The binder covers a surface made of β-strands, their connecting loops and a neighboring helix on a Bradyrhizobium protein of the transcriptional coactivator p15/PC4 family. Every structure here is a prediction, and every outcome is computed from those models rather than measured.

Target sequence: MTETARFNSRRSRQQRYREDALAGRLDVASDPAFATSPGDPLAEPRVVFQMWRGRQRTECIRLTISRLNGKAIGDLRIFFVTPTGHMQASKKGVAFSIEKLPDIRKALEKAEVIAIELDLIEAAP

Starting minibinder, 86 residues: SNDSSKKALKKFKKLHKAFLKEAKKEGASKKALKLLKKAGKAGEKSIKKNDDEDPEEIYSLFVLITAILIAAKNDDDVVVSGWDDD

Computed backbone of the complex, before any changes:
Amino acid sequence: MTETARFNSRRSRQQRYREDALAGRLDVASDPAFATSPGDPLAEPRVVFQMWRGRQRTECIRLTISRLNGKAIGDLRIFFVTPTGHMQASKKGVAFSIEKLPDIRKALEKAEVIAIELDLIEAAP
Amino acid sequence: SNDSSKKALKKFKKLHKAFLKEAKKEGASKKALKLLKKAGKAGEKSIKKNDDEDPEEIYSLFVLITAILIAAKNDDDVVVSGWDDD
């Protein structure tokens, strides 16, 4: 924690920890903050969808749902393929409370209308 | 080609401007608007830098980021990384 950040509230430190965990800069398997109860449907992160980027398929955009500090969160993040063939989370992403899904859905509906109006996609019949 | 990249960039700039306007209308926080501006600039650089890549992937990512930022009504509801560190 930098000297400037020391003046900031406890929330700011928790936010940075959350960012590091979601970016894969922390070993979450051994971290008690990511511990789950037996039978928890989010004991393992769940990949909701992914979309490959580029012809080489070395990066993808993933939406996952996971448990962090007891709360269900969604995470939209860029993942990349390591030289050993494993998928790894990048630090570029957005995490959100899963409770926001209905509002995100409404925002996506508006975004689709805008994209159609700008002729970026075709309207579905 | 340069013409294809210029056309894609022009369309992306229109999308970015429209999404900033919509985000303001929907009451997005100051932090969310800053991040949307930074994400838009990053998208423009990506389209310029990668002339052979399909810009639709950049459009899709930007749409998803924008929707999340609009849905997050206050600064504590969303955590964004990498885009604001540029």

The starting design cannot be placed reliably on the target. Each trial edits the parent, the best design so far, which changes only where stated. Residues are the binder's unless assigned to the target.

## Trial 1

Q: What does V63->N + I65->H + A71->G do in helix 3?

A: Predicted affinity is lower. Neither design docks convincingly, so contacts cannot explain the difference.

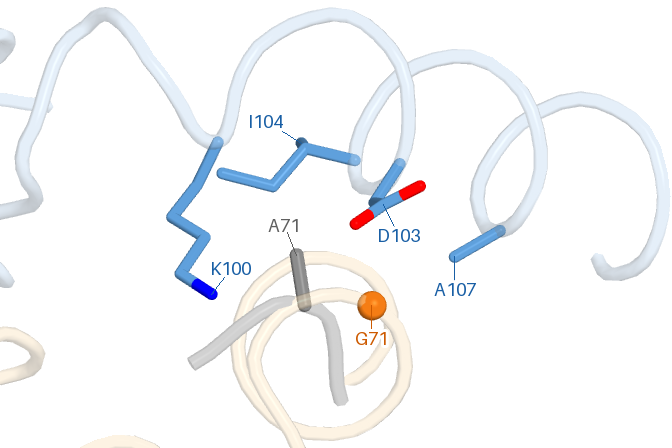
A71->G near target K100, D103, I104 and A107, with the old side chain gray, the new one orange and target residues blue. The close-ups each come from a single predicted structure, whose polar contacts are dashed; the text follows the consensus of the predictions, so the two can differ.

## Trial 2

Q: What about E22->Q + E53->D + E57->F?

A: Predicted affinity is far higher, and this becomes the parent. A well-defined complex appears, with F57 of helix 3 against target M51, W52, R53, E59, C60 and I61. Q22 in helix 1 meets target I114, while loop residue D53 has no consistent partner. Trading a charge for a ring that covers so much surface is the likeliest cause, though the edits arrive together.

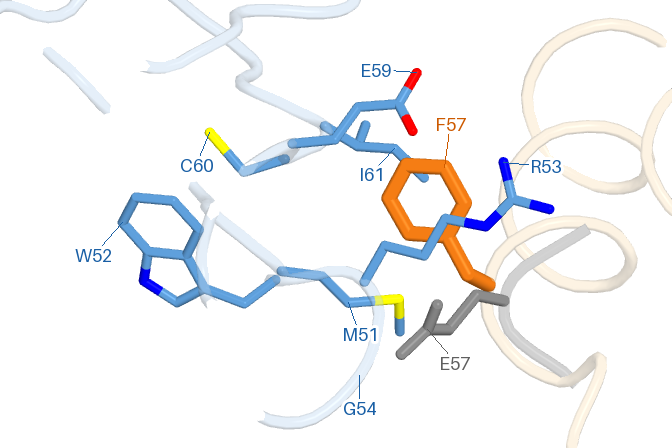
E57->F with target M51, W52, R53 and I61.

## Trial 3

Q: How does F19->P + S60->Q + S81->T fare?

A: It is expected to hurt greatly, and reliable docking is lost. In the parent, F19 rests on target A111 and I114, S60 meets target M51, and strand residue S81 hydrogen-bonds to target R77 and the backbone of target K91 and G93. Proline may disrupt helix 1, but any of these edits could contribute.

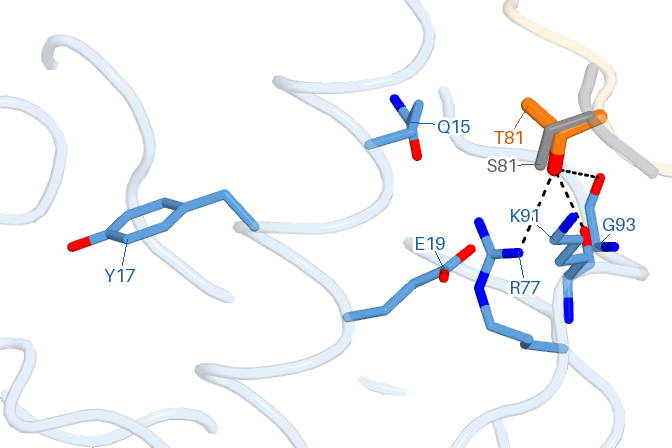
S81->T with target R77, K91 and G93.

## Trial 4

Q: What does L61->F do in helix 3?

A: Predicted affinity is higher, making this the new parent. Leucine touches target I61 and I78; phenylalanine keeps both and reaches target L76 and R77. Fuller coverage of these largely nonpolar strands apparently outweighs losing the backbone hydrogen bond between S81 and target G93.

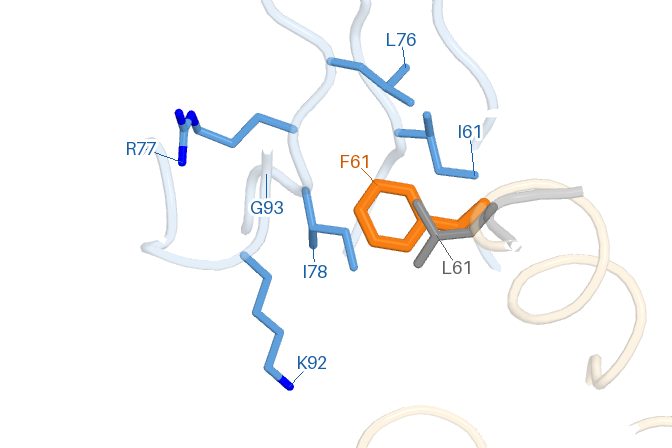
L61->F with target I61, L76, R77 and I78.

## Trial 5

Q: What follows from A18->V + F57->I + L64->D?

A: Predicted affinity is much lower, with no dependable binding mode. A18 had grazed target I114 and L118, F57 had covered the patch around target W52, and L64 had lain against target L76 and L108. Burying aspartate among leucines is probably costly, as is losing the ring, but the effects cannot be separated.

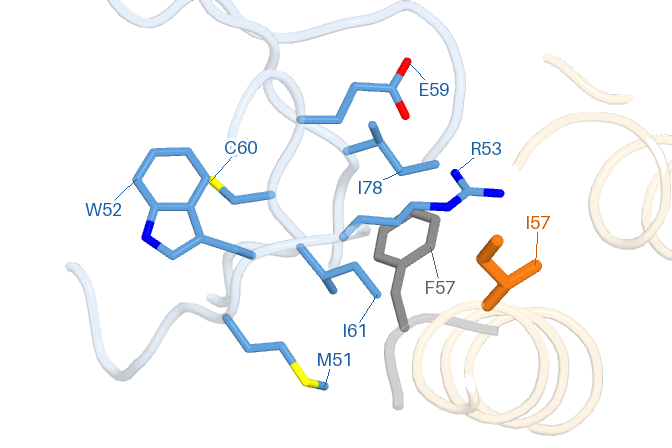
F57->I with target W52, R53, I61 and I78.

## Trial 6

Q: How does Q22->E + Y59->F + I65->K compare?

A: It is expected to help, and all three edits carry forward. The restored E22 still touches target I114, and K65 meets target V94 as isoleucine did, presumably through its hydrocarbon stem. F59 gives up tyrosine's contact with target L120. Elsewhere, the A71 backbone gains a hydrogen bond to target K100, while S46 and I58 lose target R53. These mixed changes do not clearly explain the gain.

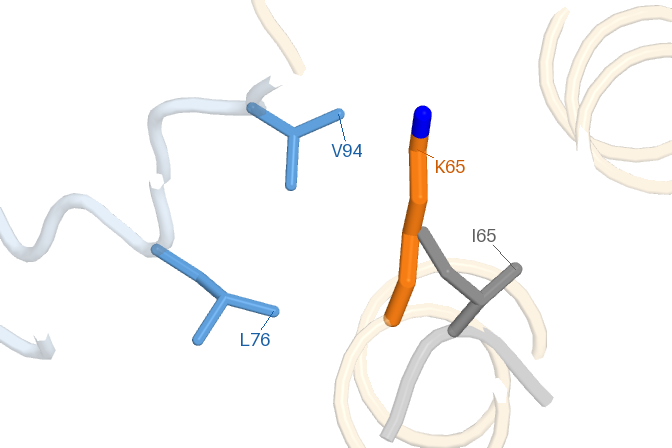
I65->K with target L76 and V94.

## Trial 7

Q: What does S60->K + V63->L + L64->I do in helix 3?

A: Predicted affinity is lower. K60 and I64 retain target M51 and L76 respectively, and L63 presses on target L108 and A111, which valine only brushed. However, E56 loses target M51, and L15 trades target L118 for A115. The longer side chains may disturb an already close fit.

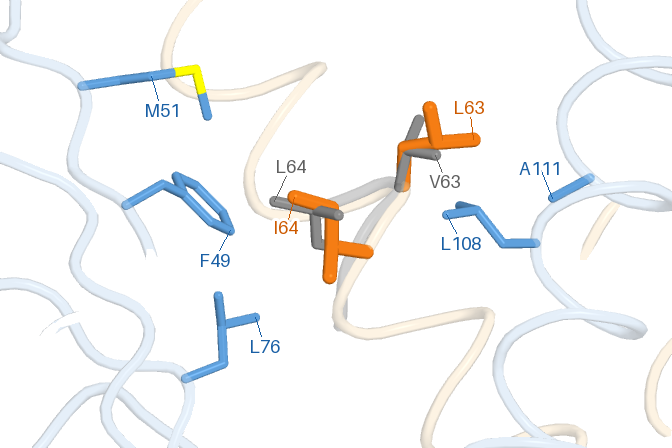
L64->I and V63->L with target L76, L108 and A111.

## Trial 8

Q: What about F57->I + D77->S + V79->A?

A: These edits are expected to hurt badly. The binder shifts, and I57 keeps only target R53 and I61 from the ring's patch. S77 loses the salt bridge to target K100, which D75 takes over, and A79 no longer pairs with the backbone of target A95. Both packing and strand pairing plausibly matter.

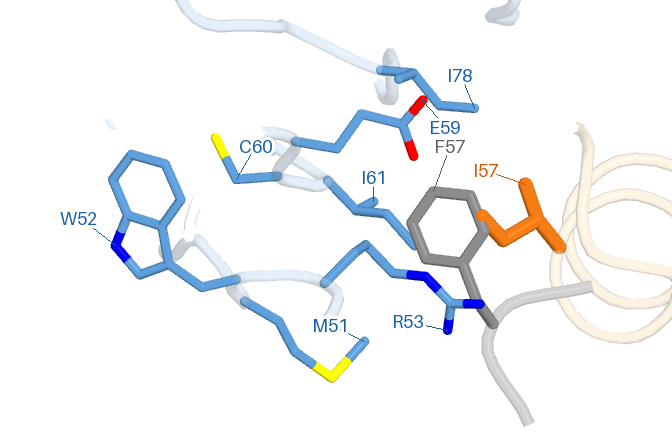
F57->I with target W52, R53, E59 and I61.

## Trial 9

Q: How does L64->I + V79->Y + W83->F fare?

A: Predicted affinity is about the same. I64 keeps target L76 and adds target F49. Y79 preserves the backbone bond to target A95, and loop residue F83 lies on target K91 as tryptophan did. Since I64 is tolerated here, K60 or L63 is the likelier liability in trial 7.

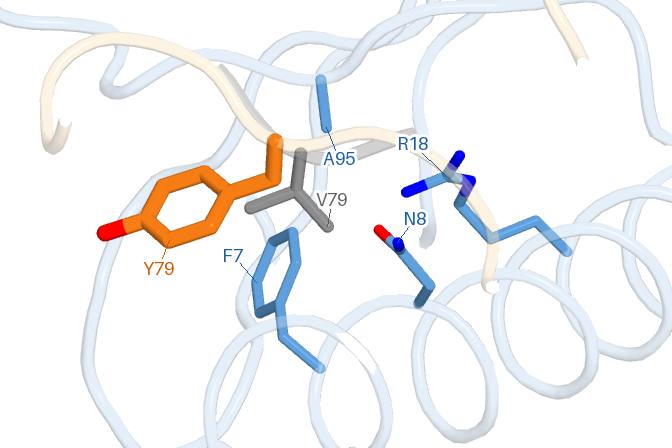
V79->Y with target F7, N8, R18 and A95.

## Trial 10

Q: What happens with F19->L + V79->Y + W83->F?

A: There is little change in predicted affinity. L19 touches target A111 and I114 as phenylalanine did, suggesting that an aromatic ring is optional here. Y79 loses the backbone bond to target A95, while F83 adds target R18 and R77, perhaps compensating.

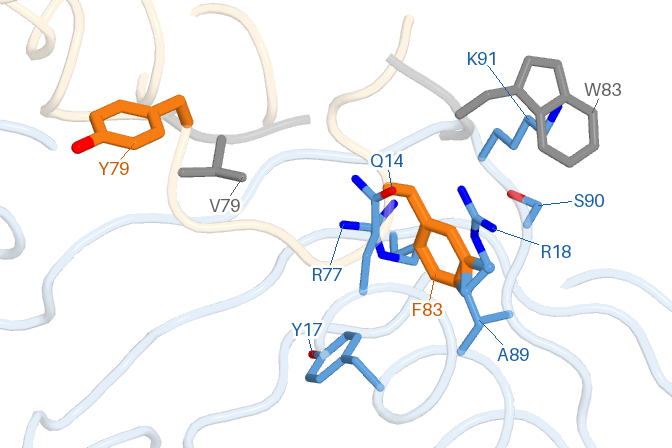
V79->Y and W83->F with target R18, R77 and K91.

## Trial 11

Q: What does F57->H + L64->F + D85->N do?

A: Predicted affinity is far lower, and the binder moves. H57 touches target M51 and hydrogen-bonds to target R53 but abandons the rest of the patch. F64 adds target L63, and N85 skims target K92. E26 loses its packing on target K110, and V79 its pairing with target A95. Histidine may be too small and polar, or F64 too bulky.

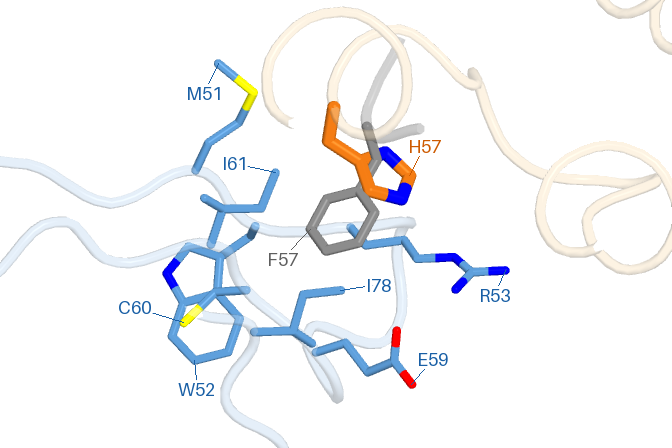
F57->H with target M51, W52, R53 and I61.

## Trial 12

Q: What does the loop edit D54->A do?

A: Predicted affinity is essentially unchanged. Alanine loses aspartate's hydrogen bond to the backbone of target G54. That bond seems to contribute little, perhaps because water can replace it.

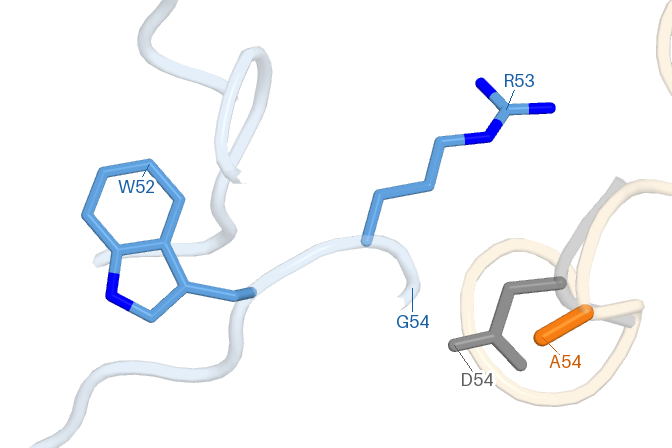
D54->A with target W52, R53 and G54.

## Trial 13

Q: How about F19->L + A67->L + D84->F?

A: This is expected to hurt severely, and no trustworthy complex forms. L19 was tolerated in trial 10, and D84 had no lasting target contact. Suspicion falls on position 67 in helix 3, where alanine sits against target A107 and L108 and leucine may not fit.

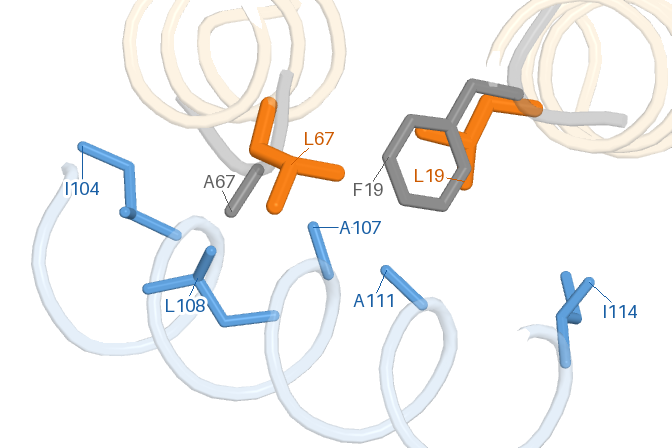
A67->L and F19->L with target A107, L108, A111 and I114.

## Trial 14

Q: What follows from A18->I + E22->K + A67->I?

A: Predicted affinity is much lower, and the binder's placement becomes uncertain. All three positions faced the target helix in the parent. Enlarging A67 again suggests crowding, though bulk at 18 or the charge reversal at 22, not far from target K110, could also be responsible.

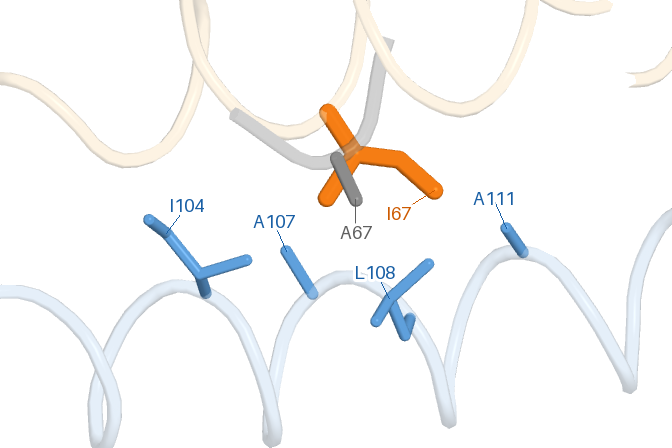
A67->I with target I104, A107, L108 and A111.

## Trial 15

Q: What does A18->D do in helix 1?

A: It is expected to hurt greatly. Alanine lightly touches target I114 and L118, whereas aspartate presses on target L118. The likely cost is a carboxylate stripped of water beside a nonpolar side chain. Given the valine and isoleucine variants, size may matter too.

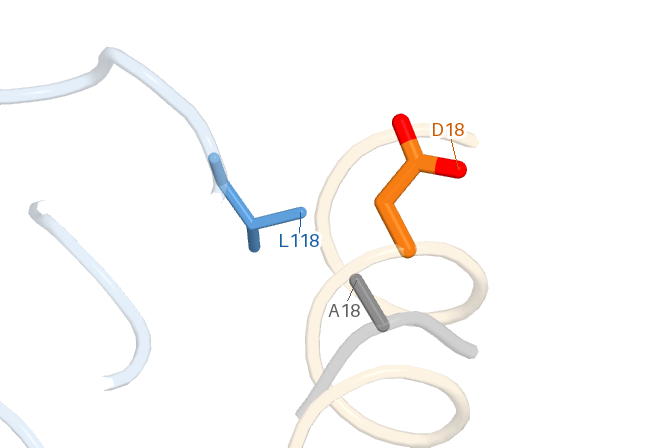
A18->D with target L118, the old binder laid onto the new pose.

## Trial 16

Q: What does F57->L do in helix 3?

A: Predicted affinity is far lower. Leucine keeps target R53, E59 and I61 but loses target W52, C60 and I78, and E56 leaves target M51. This lone edit shows that hydrophobicity is not enough. Together with the isoleucine and histidine variants, it suggests the patch needs a broad, flat, nonpolar ring.

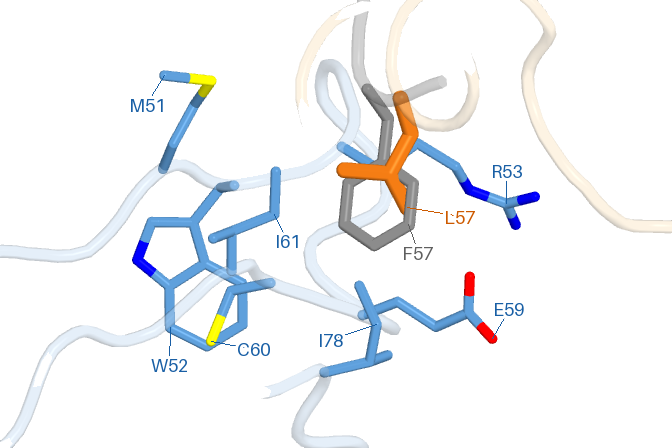
F57->L with target W52, R53, E59, C60, I61 and I78.

## Trial 17

Q: How does L15->S + E26->W + I68->T fare?

A: Predicted affinity is much lower, and the docking is no longer credible. In the parent, L15 touches target L118 and L120, E26 forms a salt bridge with target K110, and I68 nestles among target L76, V94, F96 and I104. Smaller polar residues probably spoil the nonpolar packing, and tryptophan cannot form the salt bridge, but their separate costs are unknown.

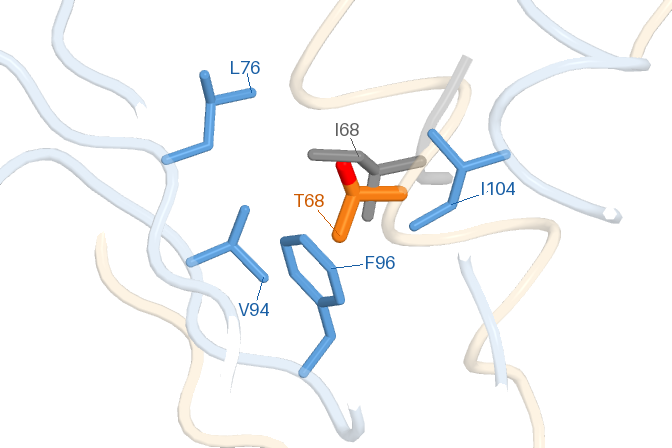
I68->T with target L76, V94, F96 and I104.

## The overall best

The trial 6 design is the best, with a well-defined modelled interface and far higher predicted affinity than the start. It carries E53->D + E57->F + Y59->F + L61->F + I65->K.

Final sequence: SNDSSKKALKKFKKLHKAFLKEAKKEGASKKALKLLKKAGKAGEKSIKKNDDDDPEFIFSFFVLKTAILIAAKNDDDVVVSGWDDD

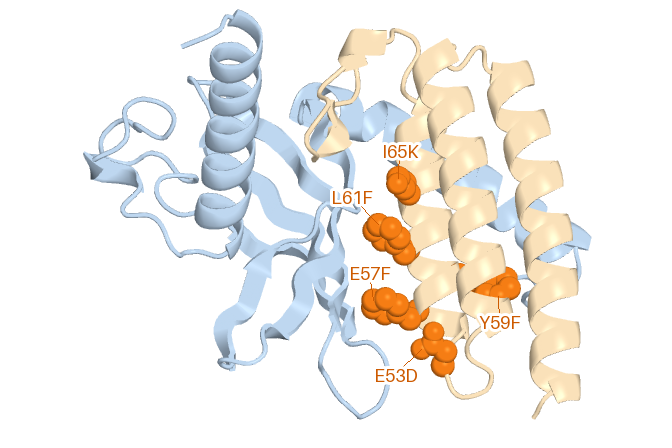
The final complex, target pale blue and binder pale orange, with side chains that differ from the start as orange spheres.

## What the target wants

The predictions favor a binder whose helix 3 lays phenylalanines on the target's strands: F57 around target W52, R53 and I61, and F61 against target I61, L76 and I78. Single edits support both. They also favor keeping alanine at 18, beside target I114 and L118, where aspartate is costly.

Combined edits suggest, less firmly, a small residue at 67 against the target helix and sizeable nonpolar residues at 15, 19, 64 and 68. In the best model, E26, D53 and D77 form salt bridges with target K110, R53 and K100 respectively, and V79 pairs with the backbone of target A95, though none is tested alone. Positions 54, 79 and 83 tolerate some change.

The predictions argue against replacing the ring at 57 with a smaller side chain, crowding the closely packed alanines, putting proline in a contact helix, or pressing acidic groups against the target's nonpolar surface.